Interface changes in a minibinder against a Bacillaceae DUF600 family protein

The target was a DUF600 family protein from Bacillaceae, with the sequence: MEKELNRLYREVAETVNEMIPEEWEKFYFYAQISETGGGTYFFYNNLRSKEKYKYSVGIPFKYEVDEEEFERKEDSLYKLSKELRNVFKDNQQKTLVLLYDVS

The starting binder had the sequence: MKIRIAINLDFETPERQAAFMFEDFKDLGIPERINLGELFIEMLEEQLAKALSLEEEAEDEEERRRYRDYAESYEELIAHAKAILAEIEAEE

The two are predicted to dock like this:
């Protein structure tokens, strides 16, 4: 049901928001899910400099962030992505788009 | 202003997955679509390298075959993503 998807979308957006160490306008989220591995990644721009997108893997190398906490949030995103995949699989939906308000 | 966020999950064949990812970028200008396409390919190439390393390190044949299969999927996805990016670059 769309209410479950909206909850999952919101949780992904909230987690990504916590991981980005600057004001952002947009992000694009990608997940690779498999039985033996995978990962989550996103590309985002800075609200004040919207012309260039940045890759999430670069955040710990360019900013002073707690690396253990950043990794834990990556793990949370992966778990949320697995939930999203299961909801789509159960409803035979193949695509999704998320809209998130930044206030 | 409200912010647009797109999430893409891996449900489809590599060809369709690449097409879907670039469809999420379609509302952006050409330079931004190129920038995001390049980052997407960079991410995929990193995953390919990881899969190949895990294949080399695999201790049994079943595990090695699984990582080989992942690597092949990433190679195919990369090839499709590069083709789409080249089409976008030709529009510039």
């Amino acid at each position: 049901m769309e209410k479950e998807l909206n909850r999952l979308y919101r949780e992904v957006a909230e987690t990504v928001n916590e991981m980005i160490p600057e004001e952002w306008e947009k992000f694009y989220f990608y997940a690779q899910i498999s039985e033996t591995g995978g990962g989550t990644y996103f590309f985002y721009n800075n609200l004040r400099s919207k012309e260039k997108y940045k890759y999430s893997v670069g955040i710990p190398f360019k900013y002073e962030v707690d690396e253990e906490e950043f990794e834990r949030k990556e793990d949370s995103l992966y778990k949320l992505s697995k939930e999203l995949r299961n909801v789509f699989k159960d409803n035979q939906q193949k695509t999704l788009v998320l809209l998130y308000d930044v206030s | 202003m409200k912010i647009r966020i797109a999430i893409n999950l891996d449900f489809e064949t590599p060809e369709r997955q690449a097409a879907f990812m670039f469809e999420d970028f379609k509302d952006l200008g050409i330079p931004e679509r190129i920038n995001l396409g390049e980052l997407f390919i960079e991410m995929l190439e990193e995953q390919l390298a990881k899969a190949l390393s895990l294949e080399e390190e695999a201790e049994d044949e079943e595990e090695r075959r699984r990582y080989r299969d992942y690597a092949e999927s990433y190679e195919e996805l990369i090839a499709h993503a590069k083709a789409i990016l080249a089409e976008i670059e030709a529009e510039e």

Every structure and binding outcome below was predicted from a model of the interface, and none was measured.

1. The changes I3L, I7L and F11D left computed binding about level with the starting binder, which remained the baseline. In the binder's first strand, Leu3 still touched target Tyr100 but lost the backbone hydrogen bond to it, while Leu7 traded packing against target Leu96 for a backbone bond to Val97. In the following loop, Asp11 gave up the phenylalanine's contact with target Lys94. Gains and losses may have cancelled.

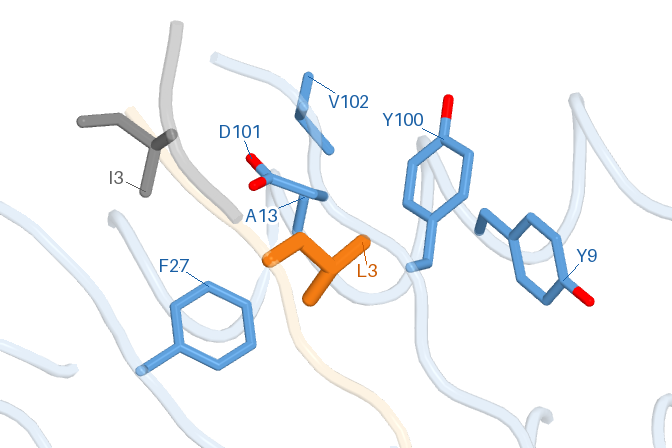
The I3L change near target Tyr9, Tyr100 and Val102, with the old binder laid onto the new pose, the old side chain gray, the new one orange and target residues blue. Throughout, dashed lines are the polar contacts of just the one model drawn; the text goes by what most predictions agree on, which may be fewer bonds.

2. With D10T, L36P and F40Y, the modelled interaction became far weaker, and the baseline was kept. Leu36 and Phe40, in the binder's second helix, had together covered target Tyr28, Tyr30, Phe43 and Tyr53. The new binder could not be placed reliably, so its contacts were unknown. Proline lacks the backbone NH that a helix uses for hydrogen bonding, making L36P a plausible cause, though it was not tested alone.

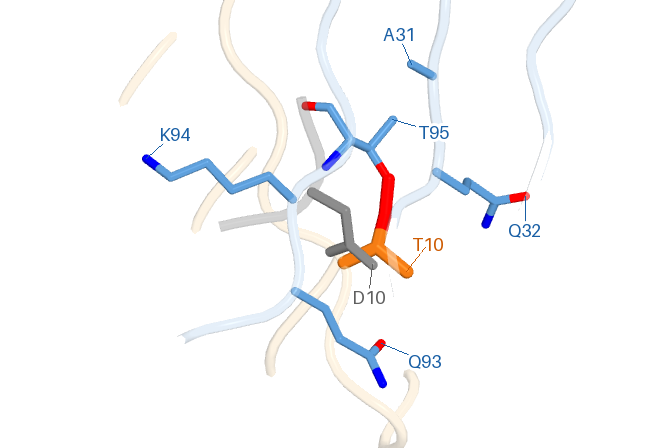
The D10T change, with target Gln93, Lys94 and Thr95.

3. F11L, F25Q and L39H lowered computed binding and were set aside. Gln25, in the binder's first helix, only grazed target Tyr28, where phenylalanine had packed, and Leu11 had no lasting contact. In the second helix, His39 stayed against target Phe43 and Tyr53 and bonded to the latter's backbone, but binder Glu46 and Gln47 lost packing. Polar side chains may have covered this aromatic surface less well.

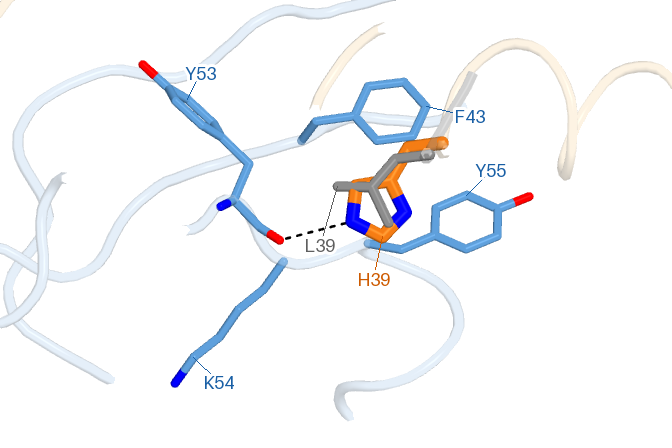
The L39H change beside target Phe43, Tyr53 and Tyr55.

4. The design carrying F25N, L39I and Y70E had a weaker modelled interaction than the baseline and was dropped. Binder Asn25 hydrogen-bonded to target Tyr28 in place of packing against it, and Ile39 exchanged target Lys54 for Tyr55. In the binder's third helix, Glu70 kept a bond to target Thr36 but lost Ser34. One reading is that a new hydrogen bond did not repay the loss of an aromatic ring.

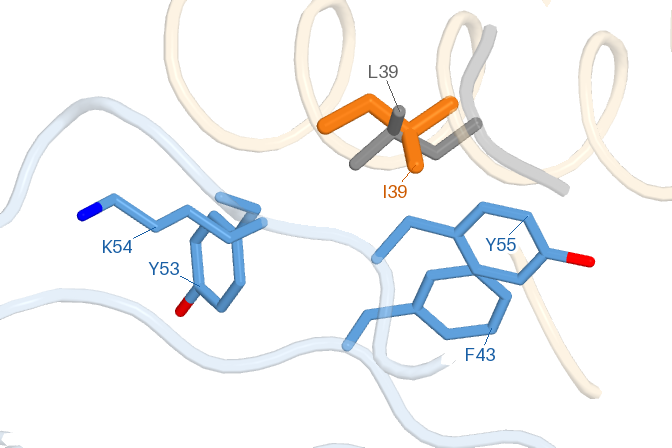
The L39I change among target Phe43, Tyr53, Lys54 and Tyr55.

5. After R4A, L28F and E42M, computed binding went down, so the baseline stood. Binder Ala4 lost the arginine's packing against target Leu99 and made backbone bonds to Phe27, Phe29 and Leu98. Binder Phe28 added contact with target Lys26, and Met42 settled against target Tyr55. Elsewhere, binder Glu32 formed a salt bridge with target Lys26 but also approached the like-charged Glu25. These mixed shifts did not clearly explain the decline.

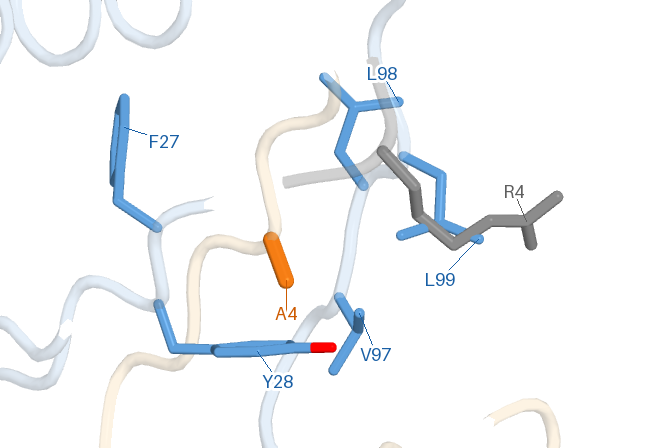
The R4A change near target Tyr28 and Leu99, with the old binder laid onto the new pose.

6. K2R and F11W made little difference to the modelled interaction and were not carried forward. Binder Arg2 added backbone bonds to target Glu25, Phe27 and Tyr100. The larger ring of Trp11 lay against target Arg85, Phe88 and Lys89, whereas phenylalanine had met Lys94. Why the extra contacts brought no predicted benefit was unclear.

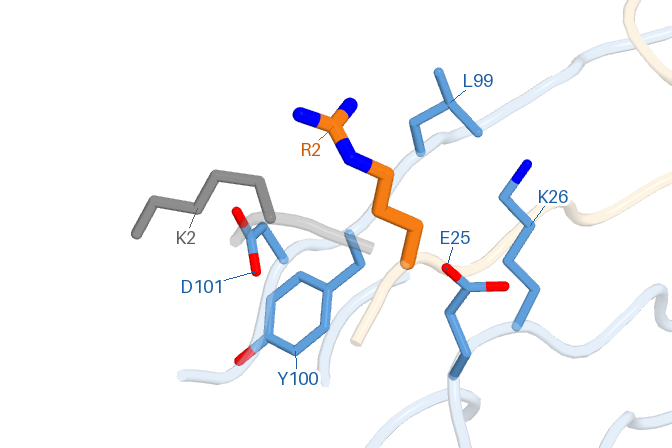
The K2R change near target Glu25, Lys26 and Asp101, with the old binder overlaid on the new pose.

7. F11Y, L36F and L77M weakened the modelled interaction, leaving the baseline in place. Binder Phe36 touched the same target residues as leucine had: Tyr28, Phe43 and Tyr53. Tyr11 swapped packing on target Lys94 for a bond to the backbone of Gln93, and binder Met77 remained at the margin. A rigid ring at position 36 may have fitted less comfortably, but the contacts alone showed no clear cause.

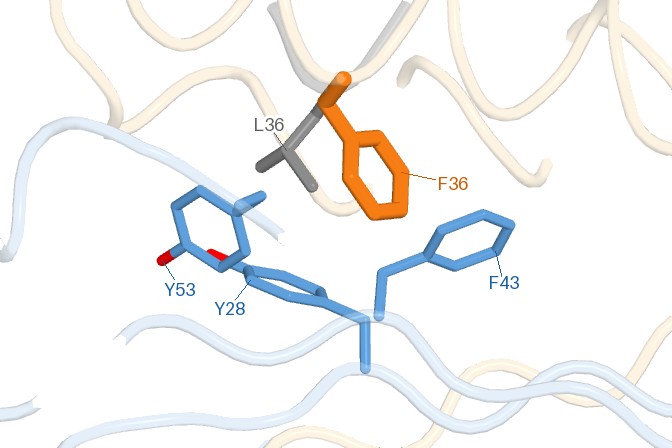
The L36F change among target Tyr28, Phe43 and Tyr53.

8. With I5V, L28E and M43H, computed binding went up sharply, and this design became the baseline. In a binder loop, Leu28 had simply rested on target Tyr28; Glu28 formed a salt bridge with target Lys26 and hydrogen bonds to Tyr28 and Tyr53. A carboxylate suits a site offering a positive charge and tyrosine hydroxyls. Binder His43 gave up the methionine's contacts with target Tyr30 and Phe43 but gained a hydrogen bond to Tyr55, while Val5 packed against target Tyr9 and Leu98. The binder also moved, so that its strand residues 2, 4, 6 and 8 paired with the backbone of target Asp101, Leu99, Val97 and Thr95. No single change could be credited.

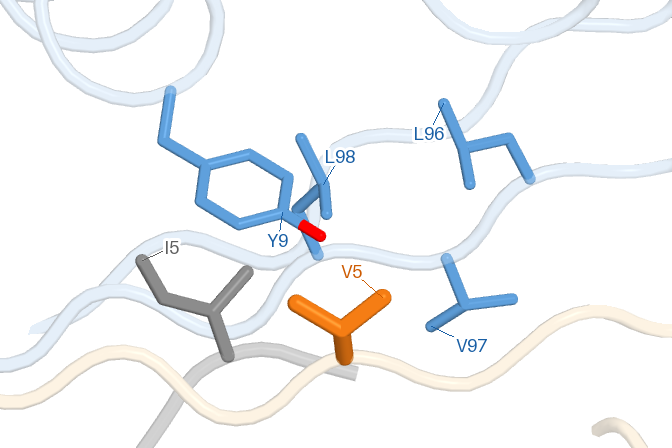
The I5V change near target Tyr9 and Leu98, with the old binder laid onto the new pose.

9. Adding K2E, N8H and E46Y held computed binding roughly steady, and the baseline did not change. Binder Glu2 gained a salt bridge with target Lys26, and His8 lay against target Tyr30, but their respective backbone bonds to target Asp101 and Thr95 were gone. Binder Tyr46 touched target Val57 in place of the glutamate's bond to Tyr55. The new contacts apparently made up for the old.

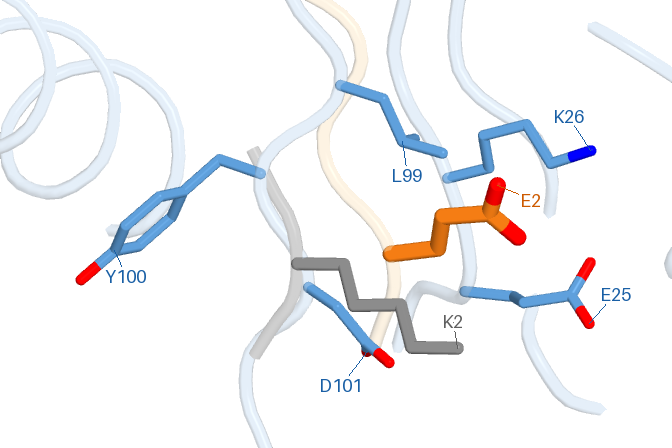
The K2E change near target Glu25, Lys26 and Leu99, with the old binder overlaid on the new pose.

10. R4L, L39E and E42R made the modelled interaction much weaker and were discarded. Binder Leu4 lost the backbone pairing with target Leu99. Glu39 retained only target Phe43 from the leucine's partners, losing Tyr53 and Lys54. Binder Arg42 no longer held target Tyr55, and binder Glu46 lost its bond to that residue. Putting a charge in leucine's place against an aromatic patch was probably costly, although the other losses could also have mattered.

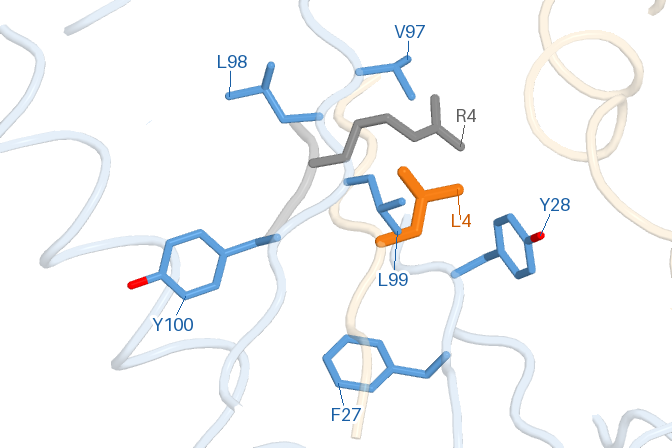
The R4L change beside target Val97, Leu98 and Leu99, with the old binder laid onto the new pose.

11. The combination of N8D, F25A and E46A brought computed binding down and was not kept. Binder Phe25 had packed against target Tyr28 and Phe43, but alanine scarcely reached Tyr28. Ala46 lost both the packing and the hydrogen bond with target Tyr55. Binder Asp8 still bonded to target Thr95, though no longer backbone to backbone. The alanines were probably too short to maintain the helices' hold.

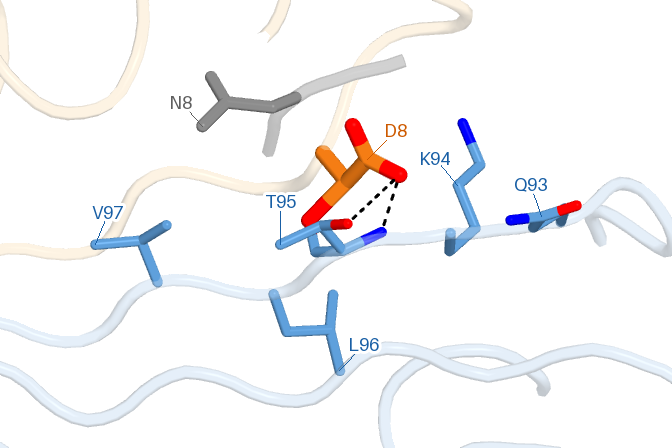
The N8D change beside target Lys94, Thr95 and Leu96.

12. With R4H and Y70V, the modelled interaction was about as strong as before, and the baseline was retained. Binder His4 still packed against target Leu99, while its backbone bonding moved to target Phe27 and Phe29. Val70, having no hydroxyl, lost the bond to target Thr36. Either that bond mattered little or new contacts at the start of the binder chain compensated.

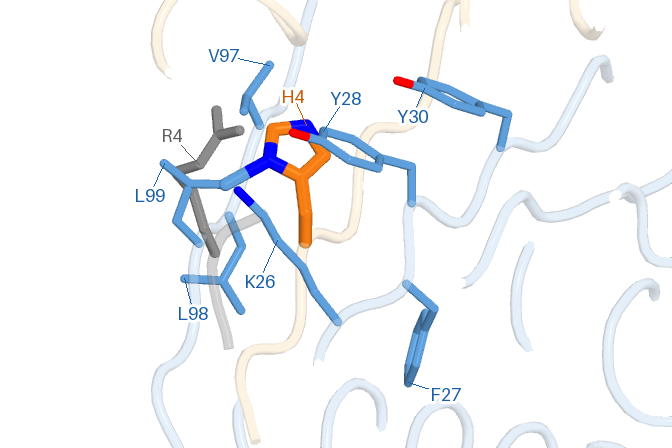
The R4H change near target Phe27, Tyr28 and Leu99, with the old binder overlaid on the new pose.

13. L39V and Y74T sent computed binding down steeply, and neither was adopted. Binder Val39 kept target Phe43 and Lys54 but lost Tyr53. The binder shifted, and its Ile7 came away from target Phe88. Binder Tyr74 had only brushed target Gln32, so threonine removed little direct contact. Valine is shorter than leucine and less favorable in a helix, which may explain the result, though an effect of Y74T on the binder's fold could not be excluded.

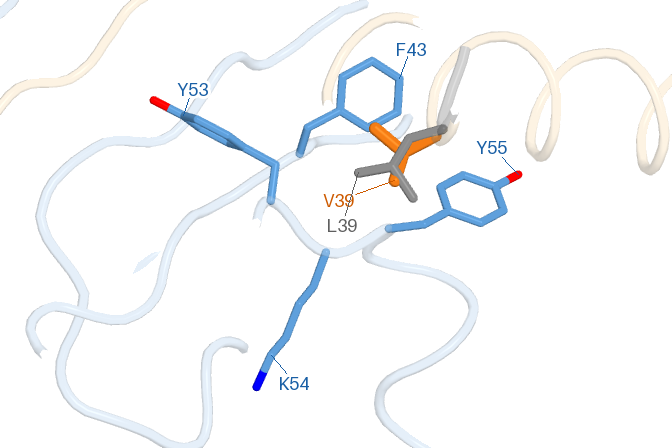
The L39V change beside target Phe43, Tyr53 and Lys54.

14. A6E, L9F and D24S strengthened the modelled interaction, and all three entered the baseline. Binder Glu6 preserved the backbone bond to target Val97. Phe9 extended the leucine's contact with target Lys94 to Phe88 and Asp90. In the first helix, Ser24 kept the hydrogen bond to target Tyr30 and packed against Val97 instead of Tyr28, while binder Phe20 gained target Thr95 and Val97. The small, neutral serine may have let this helix sit closer to the target strand, but its share was not isolated.

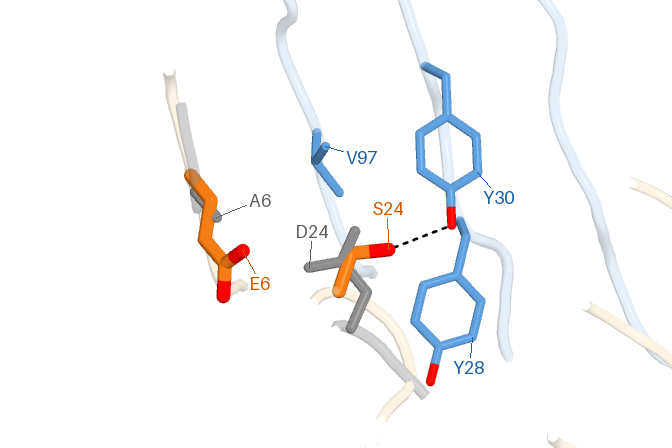
The D24S and A6E changes, with target Tyr28, Tyr30 and Val97.

15. After M1S and Y70A, computed binding was essentially unchanged, and the baseline stayed. Binder residue 1 made only glancing contact as either methionine or serine. Ala70 lost the hydrogen bond to target Thr36, as valine had in design 12. Together, the two designs suggested that this bond from the third helix was dispensable.

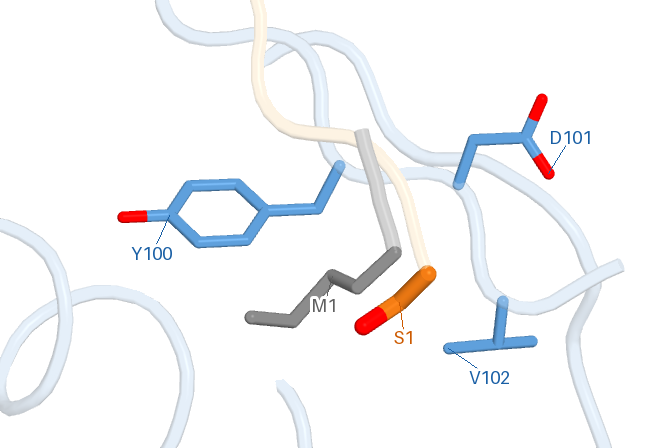
The M1S change near target Tyr100, Asp101 and Val102.

16. I3Q and F11P raised computed binding and gave a new baseline. Binder Gln3 kept the isoleucine's packing against target Tyr100, added a hydrogen bond to it and reached Leu98. Glutamine can do both jobs, packing with its methylene groups and bonding through its amide. Pro11 lay against target Gln93 and Lys94, whereas phenylalanine had touched Thr95, and binder residues 5 to 7 found new packing along the target strand. Proline may have steadied the loop, though either change could have supplied the gain.

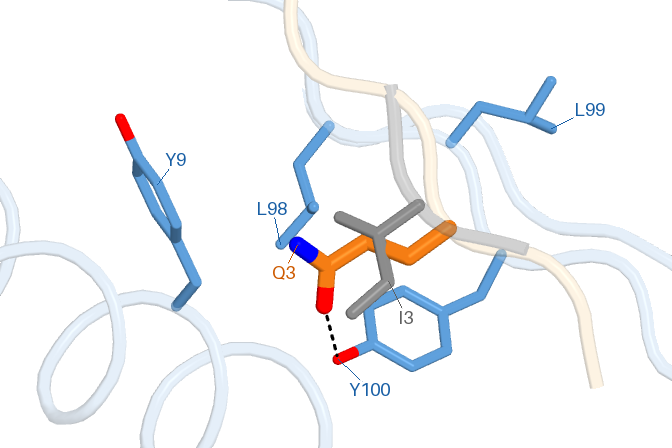
The I3Q change beside target Leu98 and Tyr100.

17. The pair N8A and F40A gave a far weaker modelled interaction and was rejected. Binder Ala8 lost the backbone bond to target Thr95, and packing rearranged along the strand. Ala40 still touched target Phe43, so the contacts did not fully account for the size of the drop. Removing a large ring may have left a cavity at the interface or within the binder.

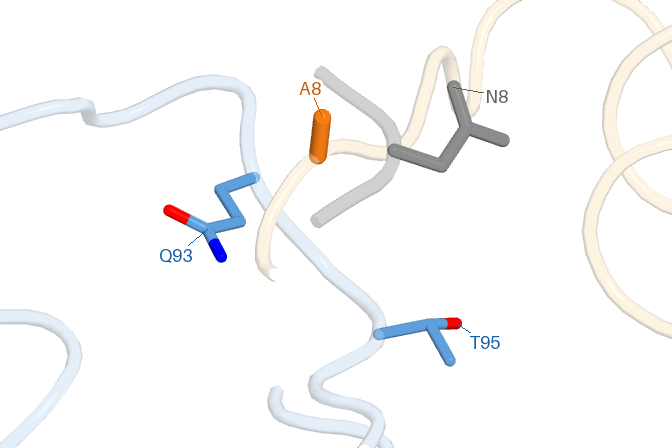
The N8A change near target Gln93 and Thr95.

18. When N8A was combined with D10G, computed binding fell, and the baseline held. Binder Ala8 again lost the backbone bond to target Thr95, and Gln3 lost its hydrogen bond to target Tyr100. Residue 10 hardly met the target in either form, though glycine may have loosened the loop. The shared N8A change suggested a cost to strand pairing, and the larger fall in design 17 hinted at a separate role for binder Phe40.

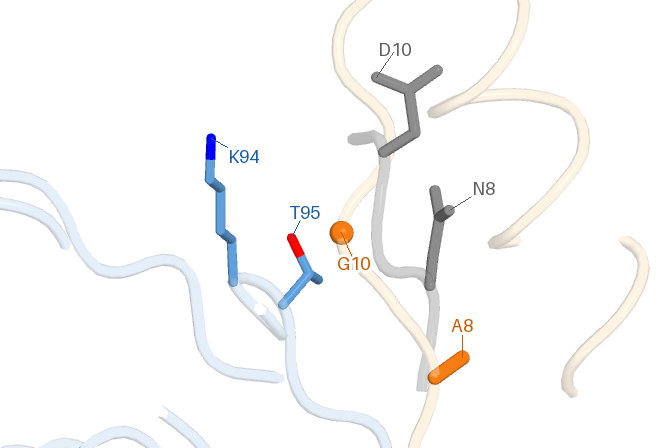
The N8A and D10G changes near target Lys94 and Thr95.

Design 16 was the best overall, carrying I3Q, I5V, A6E, L9F, F11P, D24S, L28E and M43H. Its interface was predicted with confidence, and its computed binding was far above that of the starting binder.

Its sequence was: MKQRVEINFDPETPERQAAFMFESFKDEGIPERINLGELFIEHLEEQLAKALSLEEEAEDEEERRRYRDYAESYEELIAHAKAILAEIEAEE

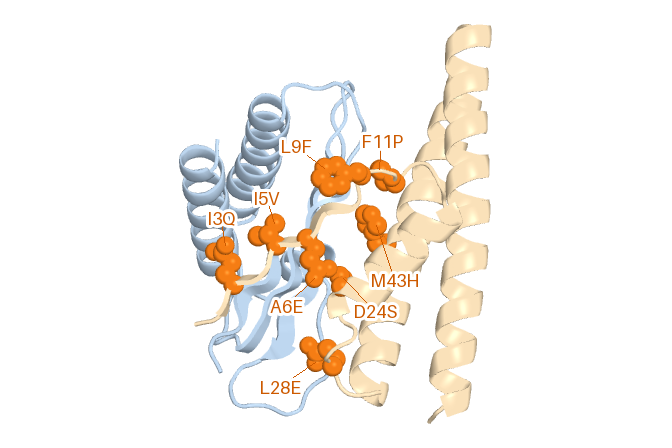
The whole final complex, with the target pale blue, the binder pale orange and the side chains that differ from the start as orange spheres.

The predictions favored a binder that engaged two parts of this target. The first was the target strand from Thr95 to Asp101, paired through the backbone of binder residues 2, 4, 6 and 8. Between those residues, the best design used a glutamine at 3 that could both pack and hydrogen-bond, and aliphatic side chains at 5 and 7. Binder Phe9 and Pro11 then rested against target Lys94.

The second was the target's aromatic face, including Tyr28, Tyr30, Phe43, Tyr53 and Tyr55. Here the predictions favored a hydrophobic center of binder Phe25, Leu36, Leu39 and Phe40, bordered by polar partners: Glu28 for target Lys26, Tyr28 and Tyr53, Ser24 for target Tyr30, and His43 and Glu46 for target Tyr55. Binder positions 1, 2 and 70 appeared more tolerant.

Every design that altered the hydrophobic center lost computed binding, so the predictions argued against polar, shortened or reshaped side chains there, and against proline in the second helix. They also disfavored alanine at binder position 8 and replacement of Glu42. Because changes always came in groups, these preferences were inferences, best supported at positions 25 and 39, where several different replacements pointed the same way.